Tryptophan is the largest of the natural side chains, and one sits on a helix in the middle of this site, offering a binder a broad, flat, greasy surface. The target is the bacteriocin-protection protein from Pedobacter, and the binder is a minibinder of 66 residues. Every structure and every outcome described here is computed, not measured, and the predicted effects on binding may be mistaken.

Target sequence: MDHALFKKLLVKPGHRLLLSHPPEDIQSILGAVPKTIELSYRDNHAYDTALAFVRFEEELSSCLETLSATLTPDTILWIAYPKKNSGITTDMNMMGPWDGVKKFNLSPCASVSINDVWTAIRLKPQDQIKPSGLANSSIKNNAYAEFIDIENKQVLLPKDLNKELEKHKEAYHFFMQLAWSHKKEYVLWILTAKQEKTRISRIQKMVELLIQKKKNPSDK
Starting binder sequence: SALNEALIEFLRKFFKDNGIIIDEDDFPELLSYPPEELFEGLPLFISLFGDDDAVDELFDVYRRNR

The predicted pose of the binder on its target:
């Protein structure tokens, strides 16, 4: 059982494993560590794999800022976070918030279950993943939290969307009367477009749907 | 719920189609989310790996099953 986790984490004989902010029960989580694997708790030594434990997006951001100085394109990076039913308070899950890692040039690429409490997602250099065709020159950071405030149930319109809605006052008025959930669905549909042409097409379609008094972006 | 199952089935196919390795031990956890909470994160997550057509299909799955 002990070696199965290290295989899941792609830790090979002779590799150095950095444990960042490990929980108190890390020895129970890892089990018997193969003699060929070096454990480290400090990022001031070379490492081949890092396993960083976080519970909140703020901790993730802080961890990546610290590790960014020592990560290489060949480094295997796992972010461990609590499972929903673990009993540990967390704002993280498999679905996010991962949009903030783009500023570190990282993207999710795999997930493994560590145990009943912890699961991990692998981040790797964004240039090793083909996120969208021509969009490398795209400067749009579609940060979810900038436009969708779940706590206060508010949306902010991206500038390009707002500009088009202002040209169509009846569509704009109808949108502003929508319930929070419907506003969020529309804005999220716009924000998740990877290609500029898709974003433009979705904005145009959104205006058409709003003129037709449709509350949902896929309502047809 | 039927909506959760439809979203999970979409995710399973999506992961397979995009070569994303997901531990099967994580899928029971996904079923435990309220469907609105599961959907809240999915469009952004799908956009990190898939193309724009995948996001459109996700919204269609959500609409059809809610």
């Amino acid at each position: 059982m002990d070696h199965a986790l290290f295989k899941k984490l792609l830790v090979k004989p002779g590799h150095r494993l950095l444990l960042s902010h490990p929980p108190e029960d890390i020895q129970s989580i890892l089990g018997a560590v193969p003699k060929t694997i070096e454990l480290s708790y400090r990022d001031n030594h070379a490492y081949d794999t890092a396993l960083a434990f976080v519970r909140f997006e703020e901790e993730l951001s802080s961890c990546l800022e610290t590790l960014s100085a020592t990560l290489t394109p060949d480094t295997i990076l796992w972010i461990a976070y609590p499972k929903k039913n673990s009993g540990i308070t967390t704002d993280m899950n498999m679905m996010g918030p991962w949009d903030g890692v783009k500023k570190f040039n990282l993207s999710p690429c795999a997930s493994v279950s560590i145990n009943d409490v912890w699961t991990a997602i692998r981040l790797k250099p964004q240039d090793q993943i083909k996120p969208s065709g021509l969009a490398n020159s795209s400067i749009k950071n579609n940060a979810y939290a900038e436009f969708i405030d779940i706590e206060n149930k508010q949306v902010l319109l991206p500038k390009d969307l707002n500009k088009e809605l202002e040209k169509h006052k009846e569509a704009y008025h109808f949108f502003m009367q929508l319930a929070w959930s419907h506003k969020k669905e529309y804005v999220l549909w716009i924000l998740t477009a990877k290609q500029e042409k898709t974003r433009i097409s979705r904005i145009q379609k959104m205006v058409e749907l709003l003129i037709q008094k449709k509350k949902n972006p896929s309502d047809k | 719920s039927a909506l959760n199952e439809a979203l999970i089935e979409f995710l399973r196919k999506f992961f397979k189609d995009n070569g994303i390795i997901i531990d099967e031990d994580d899928f029971p956890e996904l079923l435990s989310y309220p469907p609105e909470e599961l959907f809240e994160g999915l469009p952004l997550f799908i956009s990190l790996f898939g193309d724009d057509d995948a996001v459109d299909e996700l919204f269609d799955v959500y609409r059809r099953n809610r």

The tryptophan is the target's W98. Around it lie a methionine-rich loop (M94, M95), a strand running from P108 to S113, and a long helix that carries E185, L188, W189, T192, T198 and R202. Lysines ring the site, among them K8, K84, K184 and K194. In the starting design, the binder's loop residues I20 to D23 run along the target strand, with I20 against C109 and D23 in a salt bridge with K8. Helix 3 of the binder lays F45 over M94, M95 and W98. Helix 4 brings D52 to K194, Q195 and T198, D56 to W189 and R202, and F59 to the greasy face formed by L188, W189 and P217. Each trial below is compared with the incumbent, the best design so far.

Trial 1 is the swap D53V, and it outperforms the starting design in silico, so V53 is carried forward. Position 53 lies on helix 4 of the binder, yet neither the old aspartate nor the new valine holds a steady contact with the target. The differences appear elsewhere: the binder's I22 moves from S111 to M94, F39 gains contact with E185, and L38 and L48 lose their contacts with M95 and W98. These mixed changes do not explain the gain.

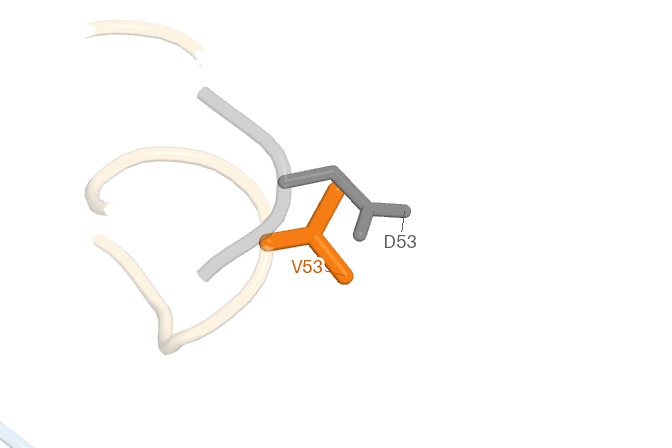
Close-up of D53V, with the old side chain gray and the new one orange; no target residue is close enough to be drawn. Here and below, any dashes link polar atoms that lie close in one sampled model; only those that persist from model to model count as bonds in the text.

Trial 2 is D56N, and predicted binding is weaker; the incumbent stays. On helix 4, the binder's D56 hydrogen-bonds to the target's W189 and forms a salt bridge with R202. Asparagine is nearly the same size but carries no charge, so it cannot form that salt bridge. The loss of charge opposite an arginine is a likely reason for the drop, though the model gives no dependable placement for N56.

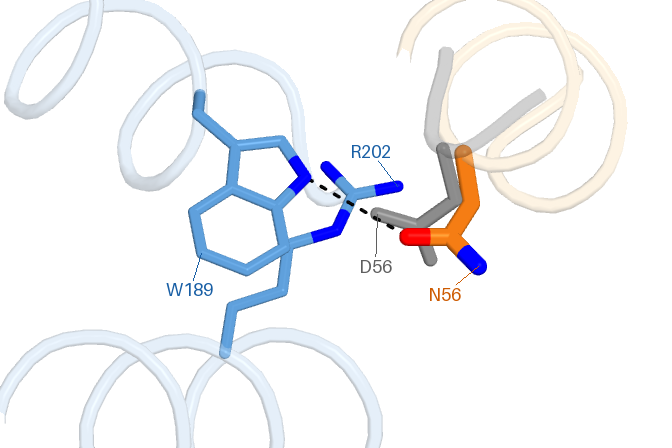
Close-up of D56N, with the target's W189 and R202.

Trial 3 swaps I22Y, and predicted affinity is essentially unchanged, so the incumbent keeps I22. In the binder's loop, I22 rests on the target's M94; Y22 gives that up for a glancing touch on S111. Other residues shift too: F15 reaches M94, L38 reaches M95 and E40 reaches K184, while F39 leaves E185 and I21 loses its backbone hydrogen bond with C109. Gains and losses may roughly cancel, since tyrosine remains large and partly greasy.

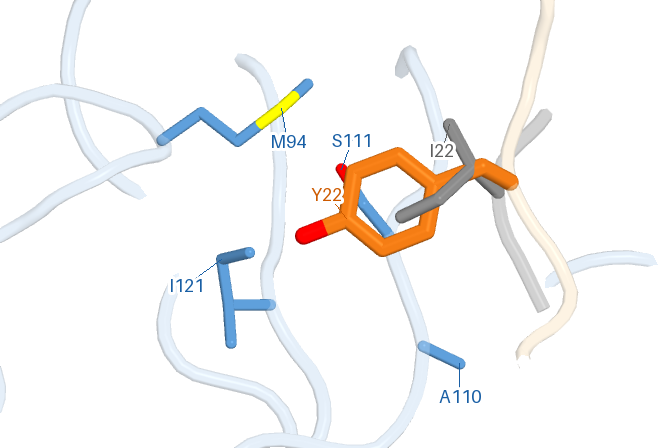
Close-up of I22Y, with the target's M94, A110, S111 and I121.

Trial 4, F59M, is predicted to diminish binding, and the incumbent is retained. The binder's F59, on helix 4, lies against the target's W189 and P217. Methionine is also hydrophobic but has no aromatic ring, and its modelled position is too uncertain to read new contacts from. The result suggests that a flat ring suits the tryptophan and proline better than a flexible chain does.

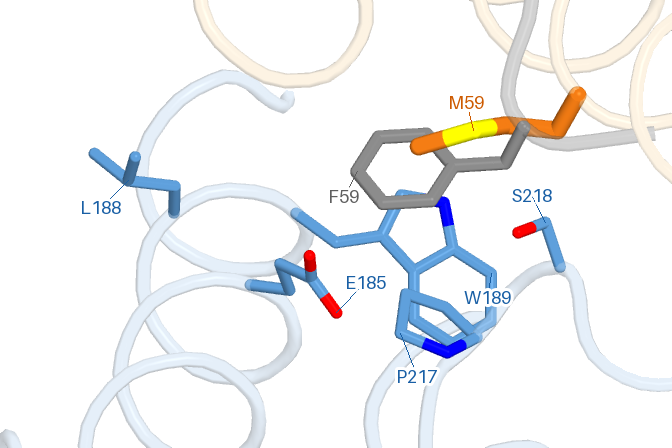
Close-up of F59M, with the target's E185, L188, W189, P217 and S218.

Trial 5 is F45V, which is predicted to be severely damaging; F45 stays in the incumbent. This phenylalanine sits on helix 3 of the binder and covers the target's M95 and W98, in the greasy center of the site. Valine keeps the hydrophobic character but is much smaller and has no ring. It probably leaves a good part of that surface uncovered, although the variant's own binding mode is not predicted with confidence.

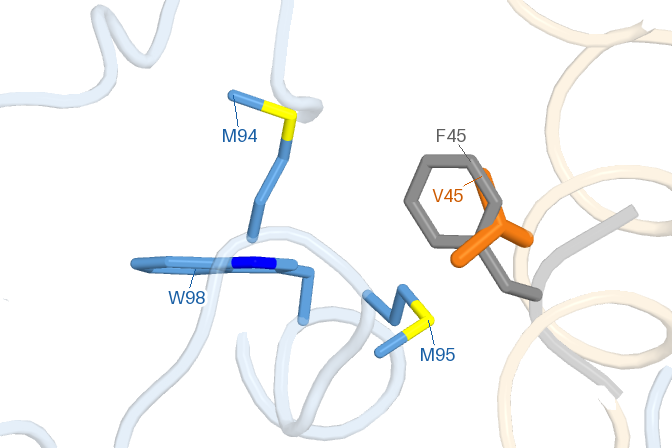
Close-up of F45V, with the target's M94, M95 and W98.

Trial 6 makes the swap V55A, and the variant underperforms the incumbent in silico, so V55 remains. On helix 4, V55 has only light contact with the target's W189, T192 and R202. Alanine is smaller still, and the lost bulk may matter even where contact is slight. With no trustworthy pose for A55, that reading stays tentative.

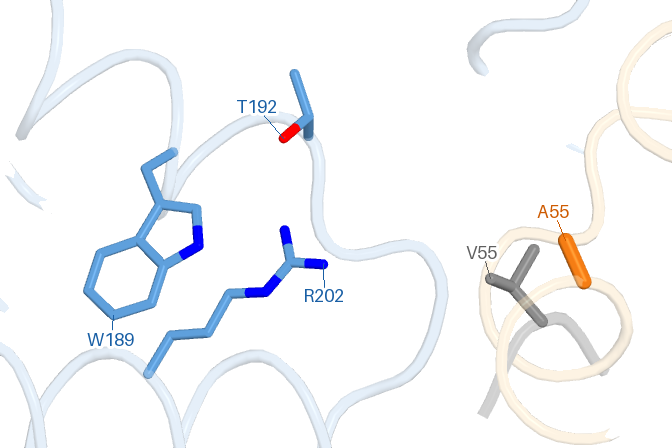
Close-up of V55A, with the target's W189, T192 and R202.

Trial 7 is I21S, and predicted affinity is lower; the incumbent does not change. In the binder's loop, I21 pairs with the target strand through backbone hydrogen bonds with C109 and S111. A serine could in principle make the same backbone bonds, so the listed contacts do not by themselves account for the loss. Swapping a greasy side chain for a small polar one may be the cause, but the model does not settle on a position for the variant.

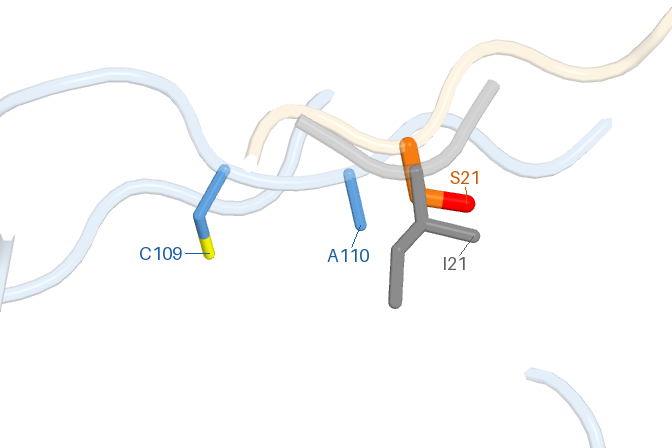
Close-up of I21S, the variant laid onto the earlier design's pose, with the target's C109 and A110.

Trial 8, L42A, is predicted to be damaging, and L42 is kept. The leucine, on helix 3 of the binder, presses against the target's M95. Alanine is hydrophobic too but much shorter, so it likely fails to fill the space beside the methionine. Where the variant would settle on the target remains unclear in the model.

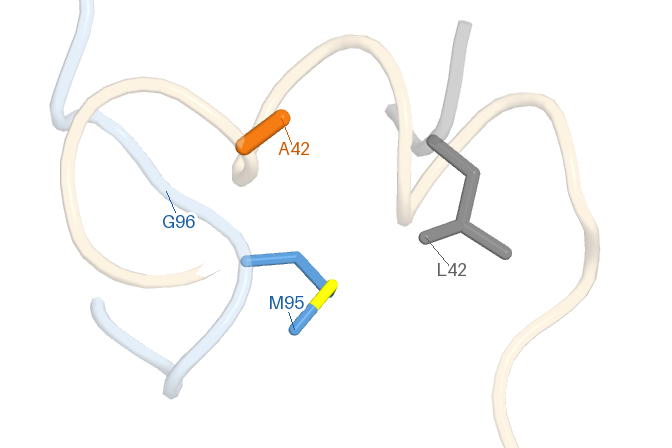
Close-up of L42A, the variant laid onto the earlier design's pose, with the target's M95 and G96.

Trial 9 brings D51M, for which predicted binding is weaker than the incumbent's; D51 stays. This residue lies in the loop before helix 4 of the binder and makes only marginal contact with the target's K194. Methionine removes a negative charge close to a lysine and puts a greasy chain in its place, a plausible reason for the decline. No reliable contacts can be assigned to M51.

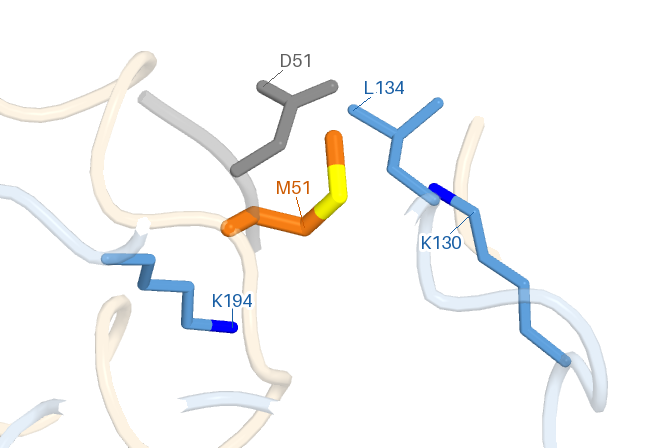
Close-up of D51M, the variant laid onto the earlier design's pose, with the target's K130, L134 and K194.

Trial 10, the swap F15I, is predicted to diminish binding, so the incumbent is unaltered. F15 is on helix 1 of the binder, at the edge of the interface, where it grazes the target's M94 and M95. Isoleucine is hydrophobic but smaller and not aromatic, and it may reach the methionines less well. The contact is slight to begin with and the variant's pose is doubtful, so the explanation is a weak one.

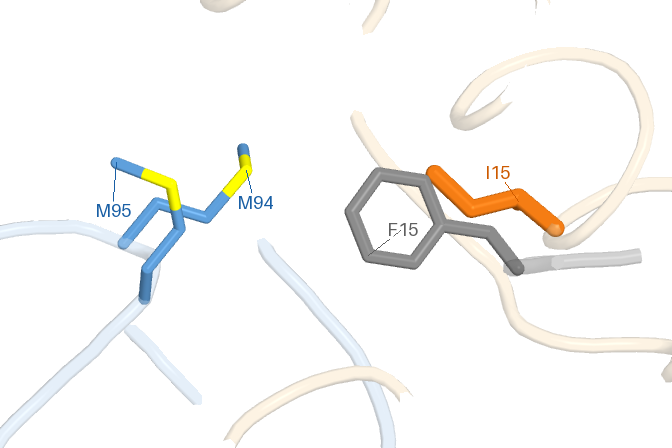
Close-up of F15I, with the target's M94 and M95.

Trial 11 returns to the loop with I22T, and this variant underperforms in silico; I22 is retained. The isoleucine's contact is with the target's M94, a greasy partner. Threonine is smaller and carries a hydroxyl, so it probably offers M94 less. That fits with trial 3, where the larger, partly greasy tyrosine is tolerated at this position. The model is not sure how the threonine variant docks.

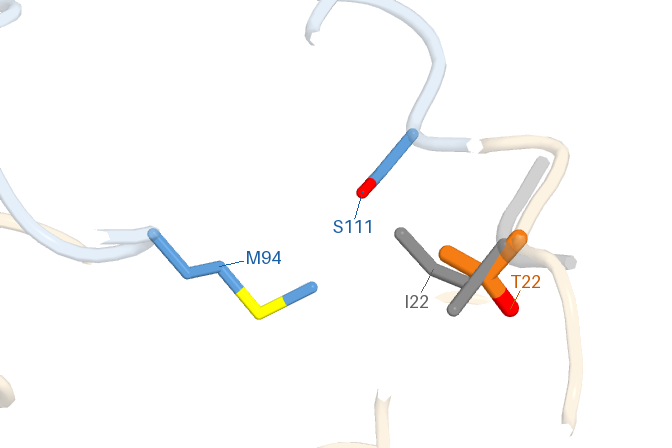
Close-up of I22T, with the target's M94 and S111.

Trial 12 is I20F, and it is predicted to boost binding by a wide margin; the new incumbent carries V53 and F20. At the start of the binder's strand-facing loop, I20 meets only C109 of the target. F20 covers P108, C109, A110, S111 and I121. The larger aromatic side chain probably buries more of the strand's surface. Elsewhere, F45 regains M94, L48 reaches P108 and V55 reaches T192, while E29 loses K84, F49 loses S107 and R63 loses D219.

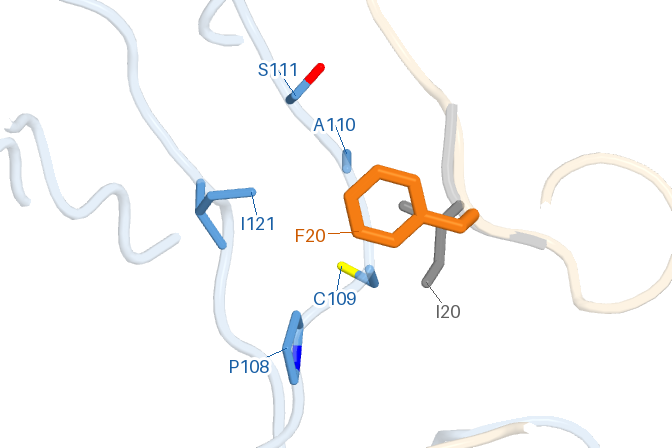
Close-up of I20F, with the target's P108, C109, A110, S111 and I121.

Trial 13 swaps D52Q, and predicted affinity is lower; D52 stays in the incumbent. On helix 4, the side chain of D52 hydrogen-bonds to T198 and to the backbone of K194 and Q195 on the target, while its own backbone bonds to R202. Q52 keeps none of these steady contacts, and the whole pose shifts. Glutamine is longer and uncharged, so it seems a poor stand-in for the compact acid. D25 gains a salt bridge with K8, but D23 loses its backbone bond with S111.

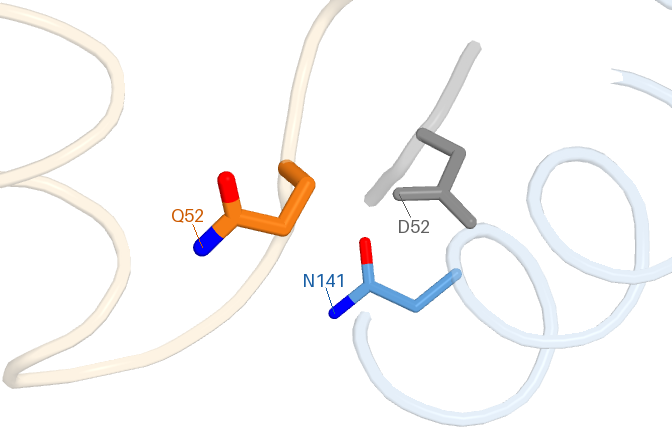
Close-up of D52Q, the old binder laid onto the new pose, with the target's N141.

Trial 14 is R66N, which is predicted to be tolerated, with no real change in binding; the incumbent holds. Near the binder's C-terminus, R66 forms a salt bridge with the target's E185 and a hydrogen bond to S218. N66 has neither, only a faint contact with K220, and S47 and V55 also lose T192. That so much can go at so little predicted cost suggests the salt bridge adds little here, perhaps because it is exposed to water.

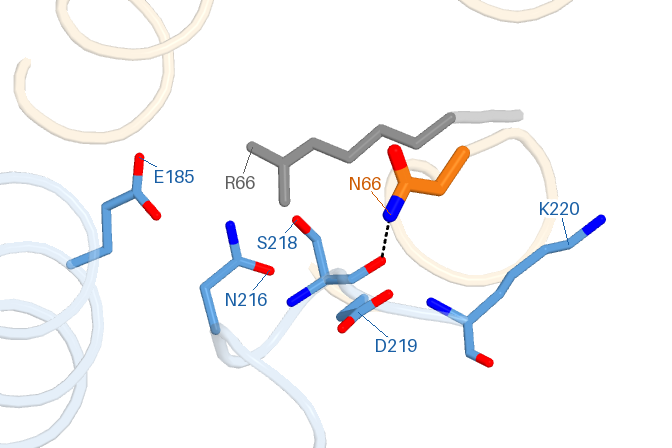
Close-up of R66N, with the target's E185, N216, S218, D219 and K220.

Trial 15, L42M, leaves predicted binding about level, and L42 stays in place. Both the leucine and the methionine lie against the target's M95. They are similar in size and equally greasy, which fits the flat result and contrasts with the short alanine of trial 8. D25 picks up a salt bridge with K8, and V55 lets go of T192.

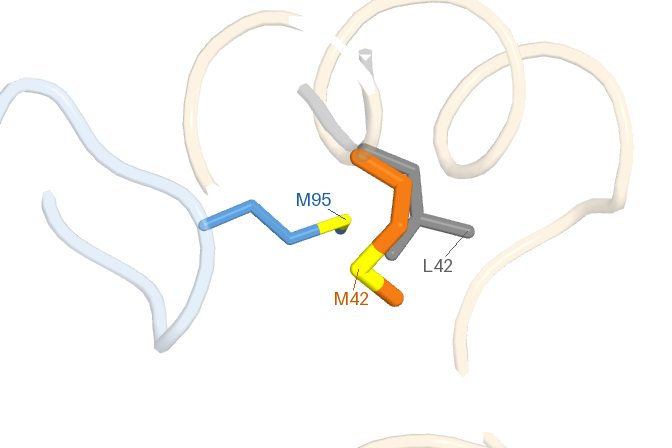
Close-up of L42M in trial 15, with the target's M95.

Trial 16 is D51W, and predicted binding is far weaker; the incumbent is kept. In this background D51 only brushes the target's S132 and L134, whereas W51 lies firmly against L134. That new contact comes with a shifted pose in which D23 leaves S113, L44 leaves L188 and S47 leaves T192. A side chain this bulky probably does not fit the loop without disturbing its neighbors.

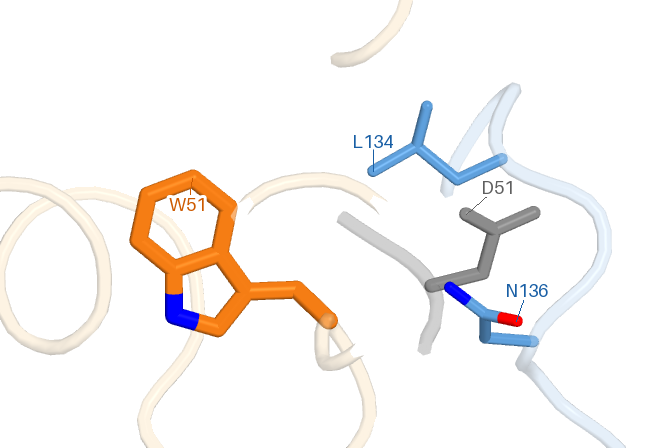
Close-up of D51W, the old binder laid onto the new pose, with the target's L134 and N136.

Trial 17 is the swap E57R, which is predicted to be advantageous; R57 joins V53 and F20 in the incumbent. Position 57 is on helix 4 of the binder, and neither glutamate nor arginine holds a steady contact with the target. The one listed change is a loss, V55 leaving T192, so the contacts leave the improvement unexplained.

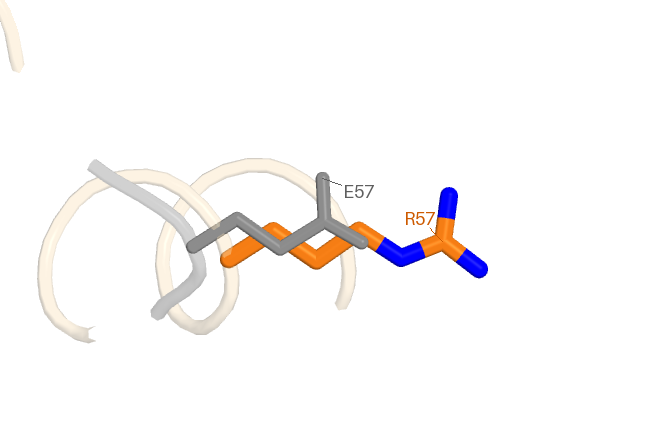
Close-up of E57R; no target residue is close enough to be drawn.

Trial 18 repeats L42M, now alongside R57, and here it is predicted to be strongly damaging; L42 remains. M42 still lies against the target's M95, just as the leucine does. The pose shifts, however: D23 loses its backbone bond with S111, E40 loses L188 and L44 loses Y144. Those losses fit the poor result, but why the swap is neutral in trial 15 and harmful here is not clear.

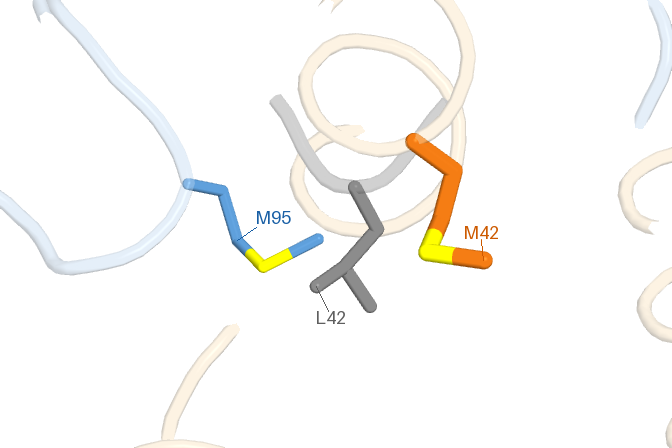
Close-up of L42M in trial 18, with the target's M95.

The best design overall is therefore the incumbent from trial 17, which differs from the start by I20F, D53V and E57R. Its predicted binding is far stronger than the starting design's, and its interface is modelled with confidence.

Final binder sequence: SALNEALIEFLRKFFKDNGFIIDEDDFPELLSYPPEELFEGLPLFISLFGDDVAVDRLFDVYRRNR

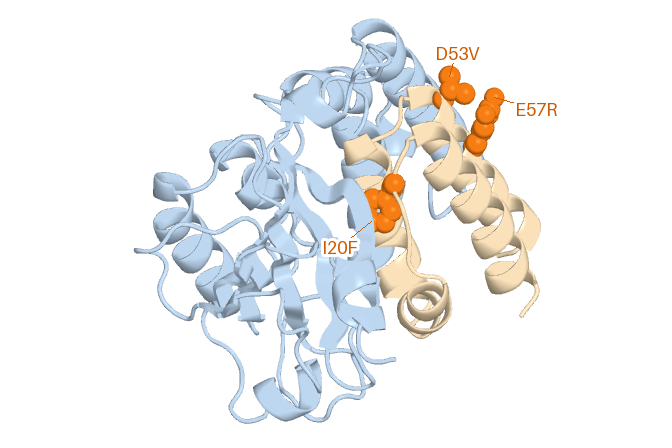
The whole final complex, with the target pale blue, the binder pale orange and the side chains that differ from the start shown as orange spheres.

The predictions favor a binder that covers this target's greasy center with large hydrophobic side chains and meets its basic edge with well-placed acids. Aromatic rings do much of the work: F20 over the strand from P108 to S111 and I121, F45 over M94, M95 and W98, and F59 against W189 and P217. Smaller or non-aromatic replacements at 45 and 59 are predicted to cost binding, as is F15I at the edge.

Around these rings, position 22 wants a hydrophobic side chain facing M94; tyrosine is tolerated there, threonine is not. Position 42 needs length against M95, so alanine is a poor choice, and leucine is safer than methionine, whose effect depends on the rest of the design. I21 and V55 are also best left alone, though the reasons are less certain.

On helix 4, D52 and D56 should stay acidic, since their uncharged amide replacements lose in the predictions. D51 is also best kept, as both hydrophobic swaps there do worse, even the tryptophan that gains a contact. R66, by contrast, looks replaceable despite its salt bridge. Other charged pairs, such as D23 with K8 and E40 with K184, appear in the final model but are never tested by a swap of their own.

Positions 53 and 57 show that a residue without target contact can still matter. Both helpful swaps remove an acid from helix 4, but the contacts do not say why that helps, and it is no reason to remove the acids that do touch the target.